How do you cover a strip of beta strands where greasy side chains sit right among lysines, arginines and acids? A binder has to shield the nonpolar parts from water without leaving buried charges unpaired. That is the problem this site on a Flavobacteriaceae nicotinate-nucleotide adenylyltransferase poses for a 124-residue nanobody. All structures and binding effects here come from computational prediction, with nothing measured at the bench.

Target: MVAFVVQLYAQDPIQLPEITVVAKNYKYLNQTDSKDATLPVKLLQQKVANYDVKSQDFYSENYDYYTVSFYIPEGKVFAEYDSEGNIIRTIERYKDIALPKEITSAILKRFPKWTITKDIYLIRYNEKDGSKMKYKIALENGMERLKVKLDGAGNFL

Starting nanobody: QVQLVESVGGLVQPGDSLRLSCAASGPDFDRYAMAWFRQVPGKEREFVSHILLDWIIEYADSVEGRFTISRDSAKRTVYLQMNTLAPEDTAAYYCAAVPIHLLDDPRSPGYASWGQGTLVTVSS

The predicted pose of the binder on its target:
């Protein structure tokens, strides 16, 4: 029994128009984005920005705001949305992430004999005021222990 | 509206521990951020600690590492565990609450509801 195999090849590729994808809540993403953020942090922030509060079982147009919590192994996000799905504010906390070079350099300059053992990365975002970032860093030098705080620019607090 | 009642404080010695609680009444306990402040007579009310949910926590530098804030939603209560107390911790301690969506600066005394305060004295 002879089987026919027909192969169809597209000779000319179809030119597609340039497609610009703008994430829902782009202001949030723009304000919280960090070039040095690890992939899990960036993916979680994308999920928060695109979360569809209106499609959820708890949604009702009678409420002025909705709170949603997001969890990954690396951290947590608390997000508050209005009834239209716009982010009103967020609070994010990440544990033991890769630190930006500006942060590690500032620490090593001031504490050259110390080792970073733990870090906490905190981001607060508000639609009106934008974002604020903070690092809480645990340092060790032999038996000595120190905790320091830096802002997002690497200034000690 | 939430109403706040602090536990009885106490007189303790330096190095002692004391646990304060603040019972909240009214609806929607889980929609409030909670804080502790303290005040020494003649001085401004000072931020001590803040909690939102069970994981968004802040401390004043003077108490970090010694004090622990926590909350229990089933009991509608926020706690302040105060360890390694020193004479400079002597103050009236106040519980405060604000709806989460109205929270601006957790360290500012702009909270919507306040308890009546409870005295903690650390003798020298």
């Amino acid at each position: 029994m002879v089987a026919f195999v027909v192969q169809l090849y597209a000779q000319d590729p179809i030119q597609l128009p340039e497609i610009t994808v703008v994430a829902k809540n782009y202001k949030y993403l723009n304000q919280t984005d960090s070039k040095d953020a690890t992939l899990p942090v960036k993916l979680l922030q994308q999920k928060v920005a695109n979360y569809d509060v209106k499609s959820q079982d708890f949604y009702s147009e009678n409420y002025d705001y909705y709170t949603v919590s997001f969890y990954i192994p690396e951290g947590k996000v608390f997000a508050e949305y209005d009834s239209e799905g716009n982010i009103i504010r967020t609070i994010e906390r990440y544990k033991d992430i890769a630190l930006p070079k500006e942060i590690t350099s500032a620490i090593l300059k001031r504490f050259p004999k110390w080792t970073i053992t733990k870090d906490i990365y905190l981001i607060r975002y508000n639609e009106k005021d934008g974002s604020k970032m903070k690092y809480k860093i645990a340092l060790e030098n032999g038996m000595e222990r120190l905790k320091v705080k830096l802002d997002g620019a690497g200034n000690f607090l | 509206q939430v109403q706040l009642v602090e536990s009885v404080g106490g007189l303790v010695q330096p190095g002692d521990s004391l646990r304060l609680s603040c019972a909240a009444s009214g609806p929607d306990f889980d929609r409030y951020a909670m804080a502790w402040f303290r005040q020494v007579p003649g001085k401004e009310r000072e931020f001590v600690s803040h909690i939102l949910l069970d994981w968004i926590i802040e401390y004043a530098d003077s108490v970090e590492g010694r004090f622990t804030i926590s909350r229990d939603s089933a009991k509608r209560t926020v706690y302040l565990q105060m360890n390694t107390l020193a004479p400079e911790d002597t103050a009236a301690y106040y519980c405060a609450a604000v709806p989460i969506h109205l929270l601006d600066d957790p360290r500012s005394p702009g909270y919507a509801s306040w308890g009546q305060g409870t005295l903690v004295t650390v003798s020298s």

Numbering runs sequentially along each chain, with no antibody scheme. Each mutant is built on the running best, initially this starting sequence.

The H101→R mutant is likely to bind far less avidly than the running best. H101, in CDR3, rests against the target's Y65 and hydrogen-bonds to it. With arginine there, the nanobody has no reliable placement, so I can only infer that a long, flexible cation substitutes poorly for the compact ring.

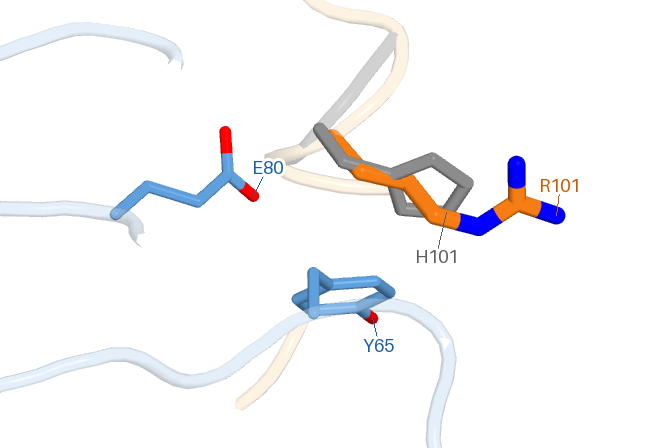
H101→R is overlaid on the earlier pose beside target Y65 and E80, with the old side chain gray, the new one orange and target residues blue. Dashes in these pictures mark polar contacts in a single prediction; only those that persist from model to model count as bonds in the text.

Predicted binding after I56→L is far worse than that of the running best. I56, in CDR2, lies against target F78 and I91, and the leucine version yields no convincing complex. The two residues are isomers, which suggests that shape matters here beyond simple greasiness.

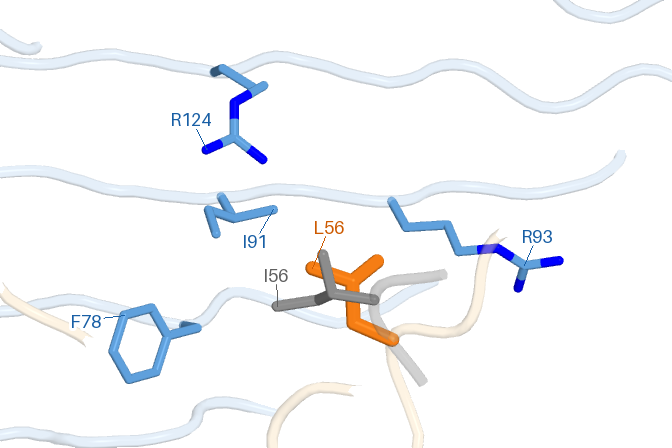
I56→L is shown with target F78, I91, R93 and R124.

Assuming the binder acquires R31→F, L52→I and H101→L, the complex is expected to be much less stable. R31 in CDR1 only grazes target Y65, and L52 in CDR2 only grazes target R89 and I91. The mutant's docking is unresolved. I suspect the loss of H101's polar ring, but the changes cannot be separated.

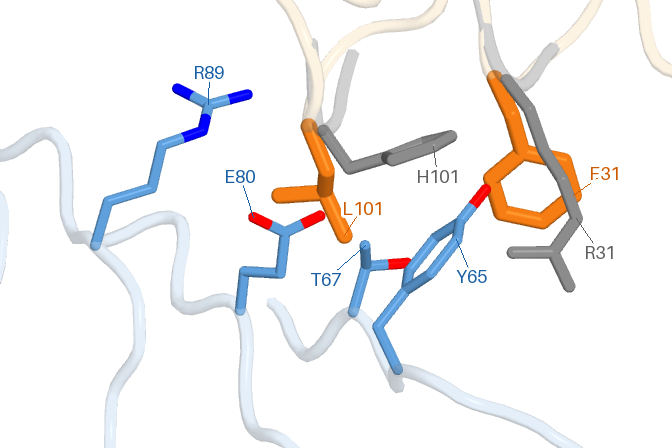
H101→L and R31→F are overlaid on the earlier pose near target Y65, T67, E80 and R89.

Here's my read on R31→K, L52→D and I56→M together: probably a large loss in affinity. No dependable geometry emerges. Aspartate may be costly near the target's nonpolar I91, and methionine may fill I56's place poorly, though neither idea is tested alone.

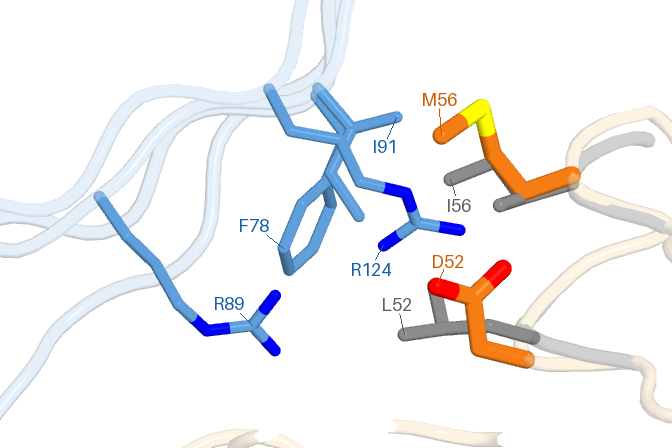
I56→M and L52→D are overlaid on the earlier pose with target F78, R89, I91 and R124.

Versus the running best, the H101→K mutant is probably a much weaker binder. Like arginine, lysine removes the ring that meets target Y65 and leaves the binding mode uncertain. A positive charge apparently does not compensate.

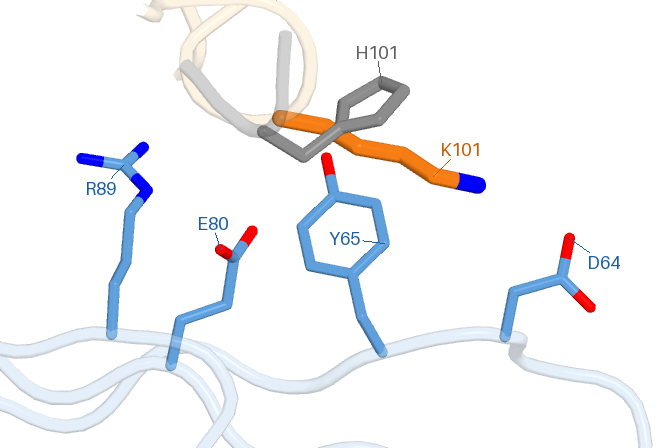
H101→K is shown with target D64, Y65, E80 and R89.

Combining L52→M, L102→E and R107→H is predicted to favor binding. M52 settles against target F78, whereas leucine only brushes target R89 and I91. In CDR3, R107→H removes a positive charge from beside target K134, and the histidine makes no lasting contact. Position 102 makes none before or after. Better packing and less repulsion are both plausible, and all three changes carry forward as the running best.

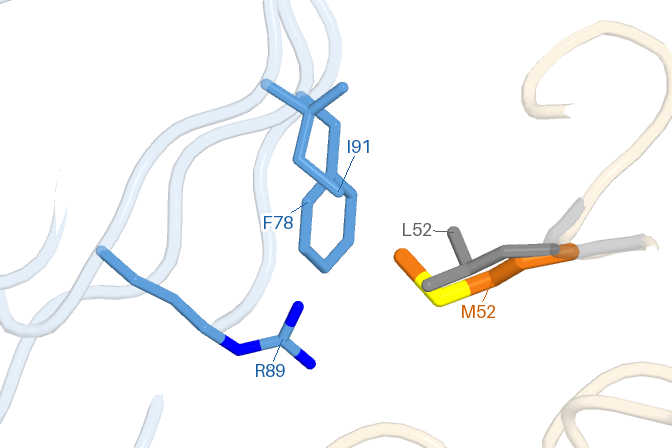
L52→M is shown with target F78, R89 and I91.

The L53→D mutant is likely to bind much less avidly than this new running best. L53, in CDR2, leans on target F78, and the aspartate version cannot be placed with confidence. A carboxylate would presumably give up water against that ring and get little back.

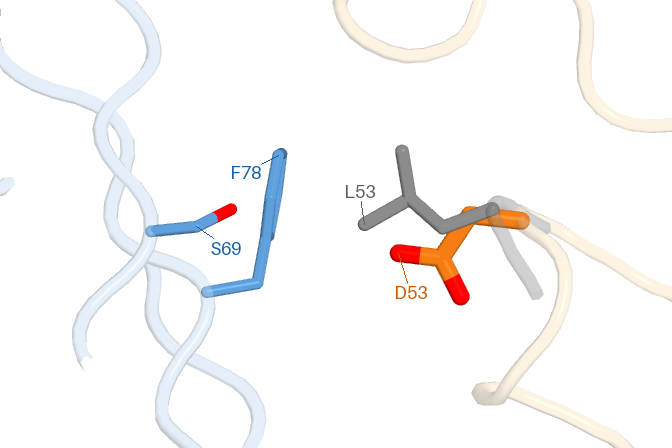
L53→D is overlaid on the earlier pose beside target S69 and F78.

Binding after H101→D is computed to be far worse than that of the running best. The histidine that covers target Y65 is gone, and no trustworthy arrangement emerges. Since both signs of charge fare badly, I infer that the ring itself matters.

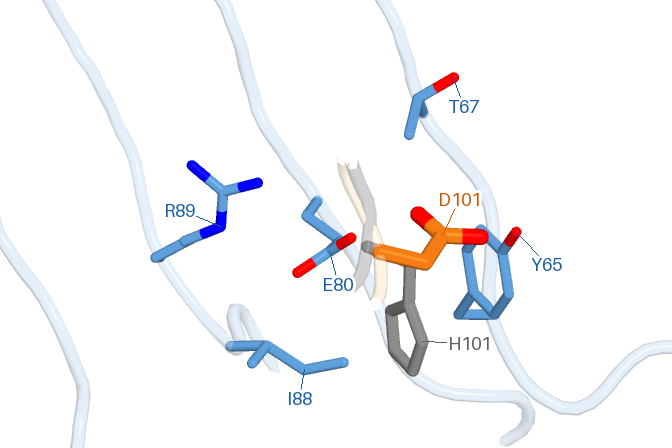
H101→D is overlaid on the earlier pose among target Y65, T67, E80, I88 and R89.

Give the binder I56→Y, and the complex is predicted to be more stable. Isoleucine touches target F78 and I91. Tyrosine keeps I91, reaches target L122 and R124, and hydrogen-bonds to that arginine. A broad ring with a polar tip seems well suited to this boundary between greasy and charged surface.

The nanobody also shifts. Its M52 moves from target F78 to I91, its L53 gains I91 too, and its E58 adds a salt bridge to target K134, while its W55 leaves target V77. Some of the benefit may come from this resettling. Y56 joins the running best.

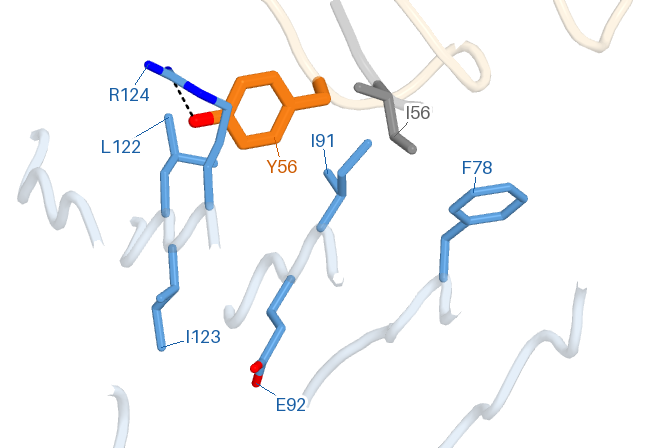
I56→Y is shown with target F78, I91, E92, L122, I123 and R124.

My read on Y56→S is probably a large drop in affinity. Serine keeps a hydroxyl but is too short to span target I91, L122 and R124 as tyrosine does, and no clear docking results. A hydroxyl without the ring appears insufficient.

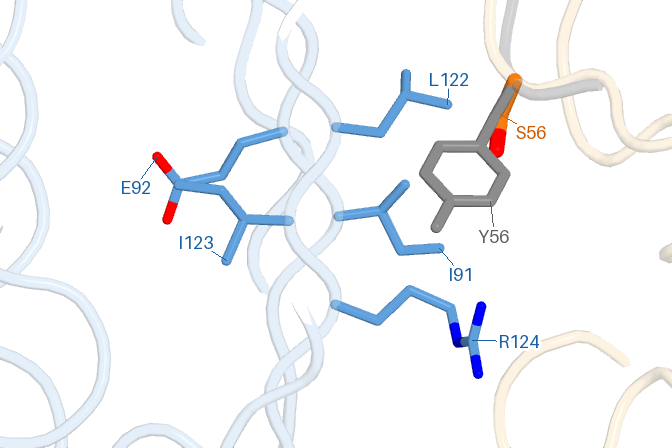
Y56→S is overlaid on the earlier pose with target I91, E92, L122, I123 and R124.

Against the running best, the Y56→L mutant is probably the weaker binder by a wide margin. Leucine holds on to target I91 but gives up L122 and R124, hydrogen bond included. The binder's L53 and W55 also lose I91, and its E58 loses the bridge to target K134. Tyrosine thus seems to help seat its neighbors.

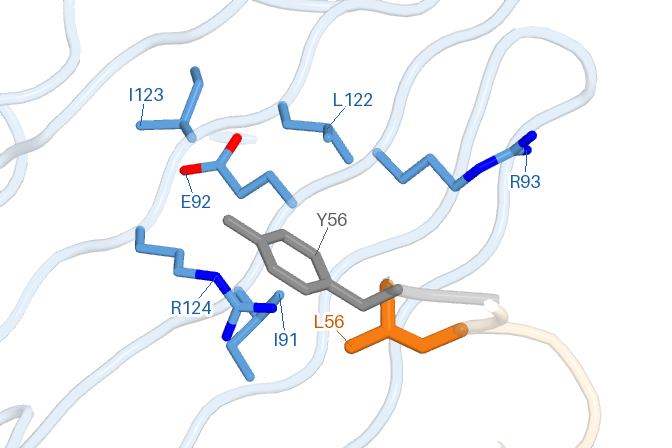
Y56→L is shown with target I91, E92, R93, L122, I123 and R124.

W55→F within CDR2 is predicted to strongly disfavor binding. Tryptophan spreads across target K76, F78, I91, E92 and R93, whereas the phenylalanine mutant finds no well-defined position. Long charged side chains offer nonpolar stems to pack against, and the smaller ring probably cannot cover them as the indole does.

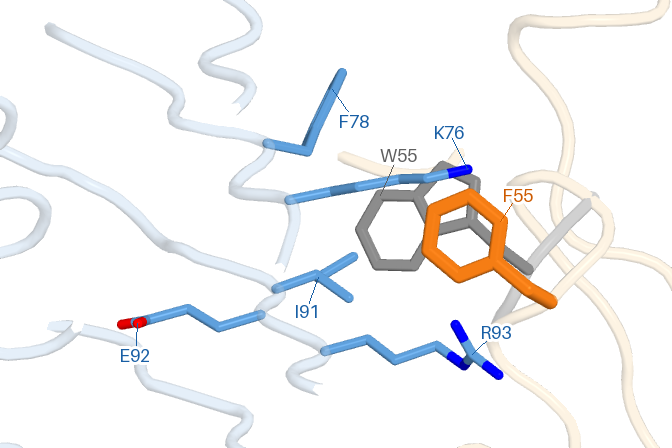
W55→F is overlaid on the earlier pose with target K76, F78, I91, E92 and R93.

The L103→E mutant is likely to bind about as well as the running best. L103, in CDR3, has a backbone hydrogen bond with target R89, while glutamate forms salt bridges with target R89 and R124. Elsewhere, the binder's W55 regains target V77, but its H101 loses a backbone hydrogen bond to R89 and its P106 comes off R124. Gains and losses may cancel, especially as salt bridges carry a desolvation cost. Leucine stays.

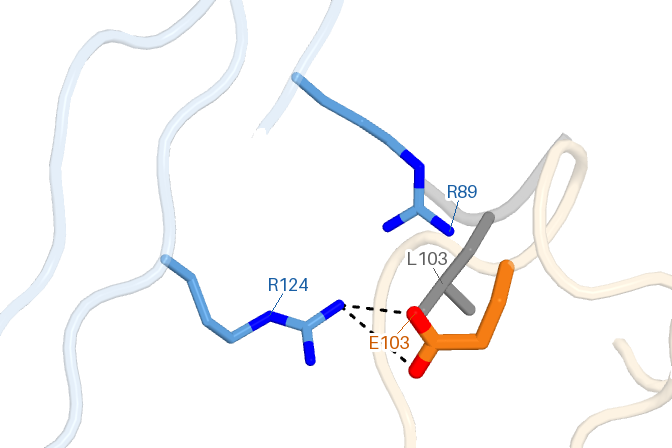
L103→E is shown with target R89 and R124.

Modelled binding after L53→W is far worse than that of the running best. Leucine fits against target F78 and I91, while tryptophan leaves the complex poorly defined. Crowding is my guess, and together with the aspartate result it points to a nonpolar side chain of moderate size.

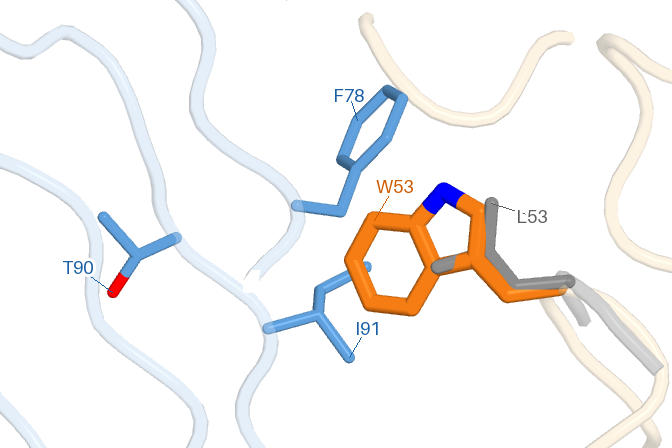
L53→W is overlaid on the earlier pose beside target F78, T90 and I91.

If the binder acquires D104→S, the complex is expected to be more stable. D104, in CDR3, sits close to another acid, target D129. Serine only skims target N126 and D129, and the binder's Y56 gains contact with target E92. Relief of charge repulsion is the likeliest explanation, and the change is kept.

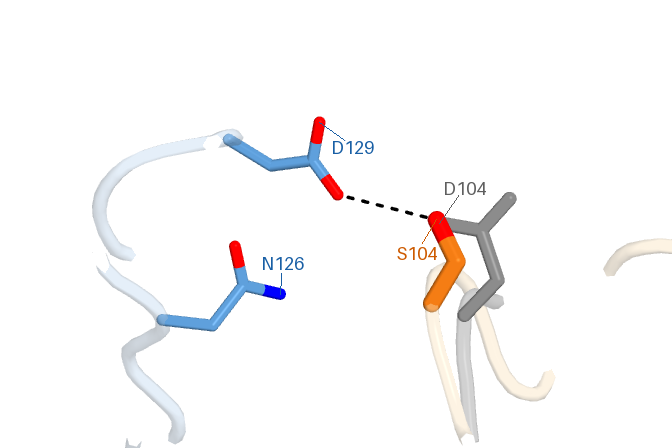
D104→S is shown with target N126 and D129.

That makes the overall best the design carrying L52→M, I56→Y, L102→E, D104→S and R107→H. It is predicted to bind far better than the starting nanobody, although confidence in its interface is only moderate.

Final nanobody: QVQLVESVGGLVQPGDSLRLSCAASGPDFDRYAMAWFRQVPGKEREFVSHIMLDWYIEYADSVEGRFTISRDSAKRTVYLQMNTLAPEDTAAYYCAAVPIHELSDPHSPGYASWGQGTLVTVSS

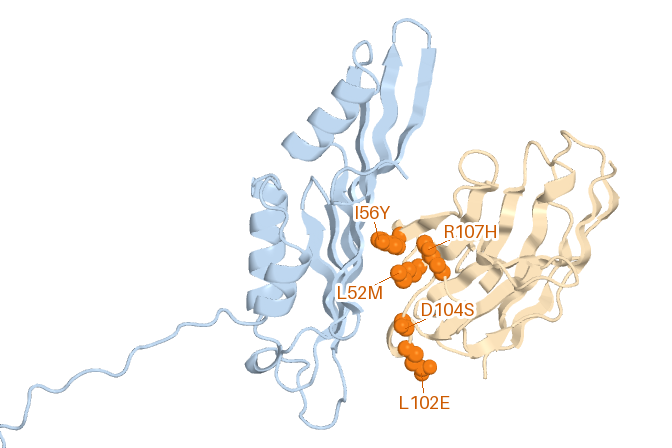
The whole final complex shows the target in pale blue and the binder in pale orange, with side chains that differ from the start as orange spheres.

For this target, the predictions favor a CDR2 that covers the patch around target F78 and I91. That means a medium-sized nonpolar L53, the broad indole of W55, and Y56 reaching toward target L122 and R124. The binder's M52 and I100 add to the cover, though neither is tested alone. In CDR3 they favor histidine at 101, which in the final model lies against target Y65 and hydrogen-bonds to target E80. Backbone hydrogen bonds tie binder positions 100, 101 and 103 to target R89.

Around that core, the modelled interface pairs the binder's E58 with target R124 and K134, its D61 with target K149, and its E64 with target K136 and K149. A small neutral residue is favored over an acid at binder position 104, and dropping the positive charge at 107 may help too. An extra acid at 103 brings no predicted gain despite its salt bridges. On the binder, the predictions argue against an acid or a bulky ring at 53, a smaller ring at 55, leucine or serine at 56, and arginine, lysine or aspartate at 101.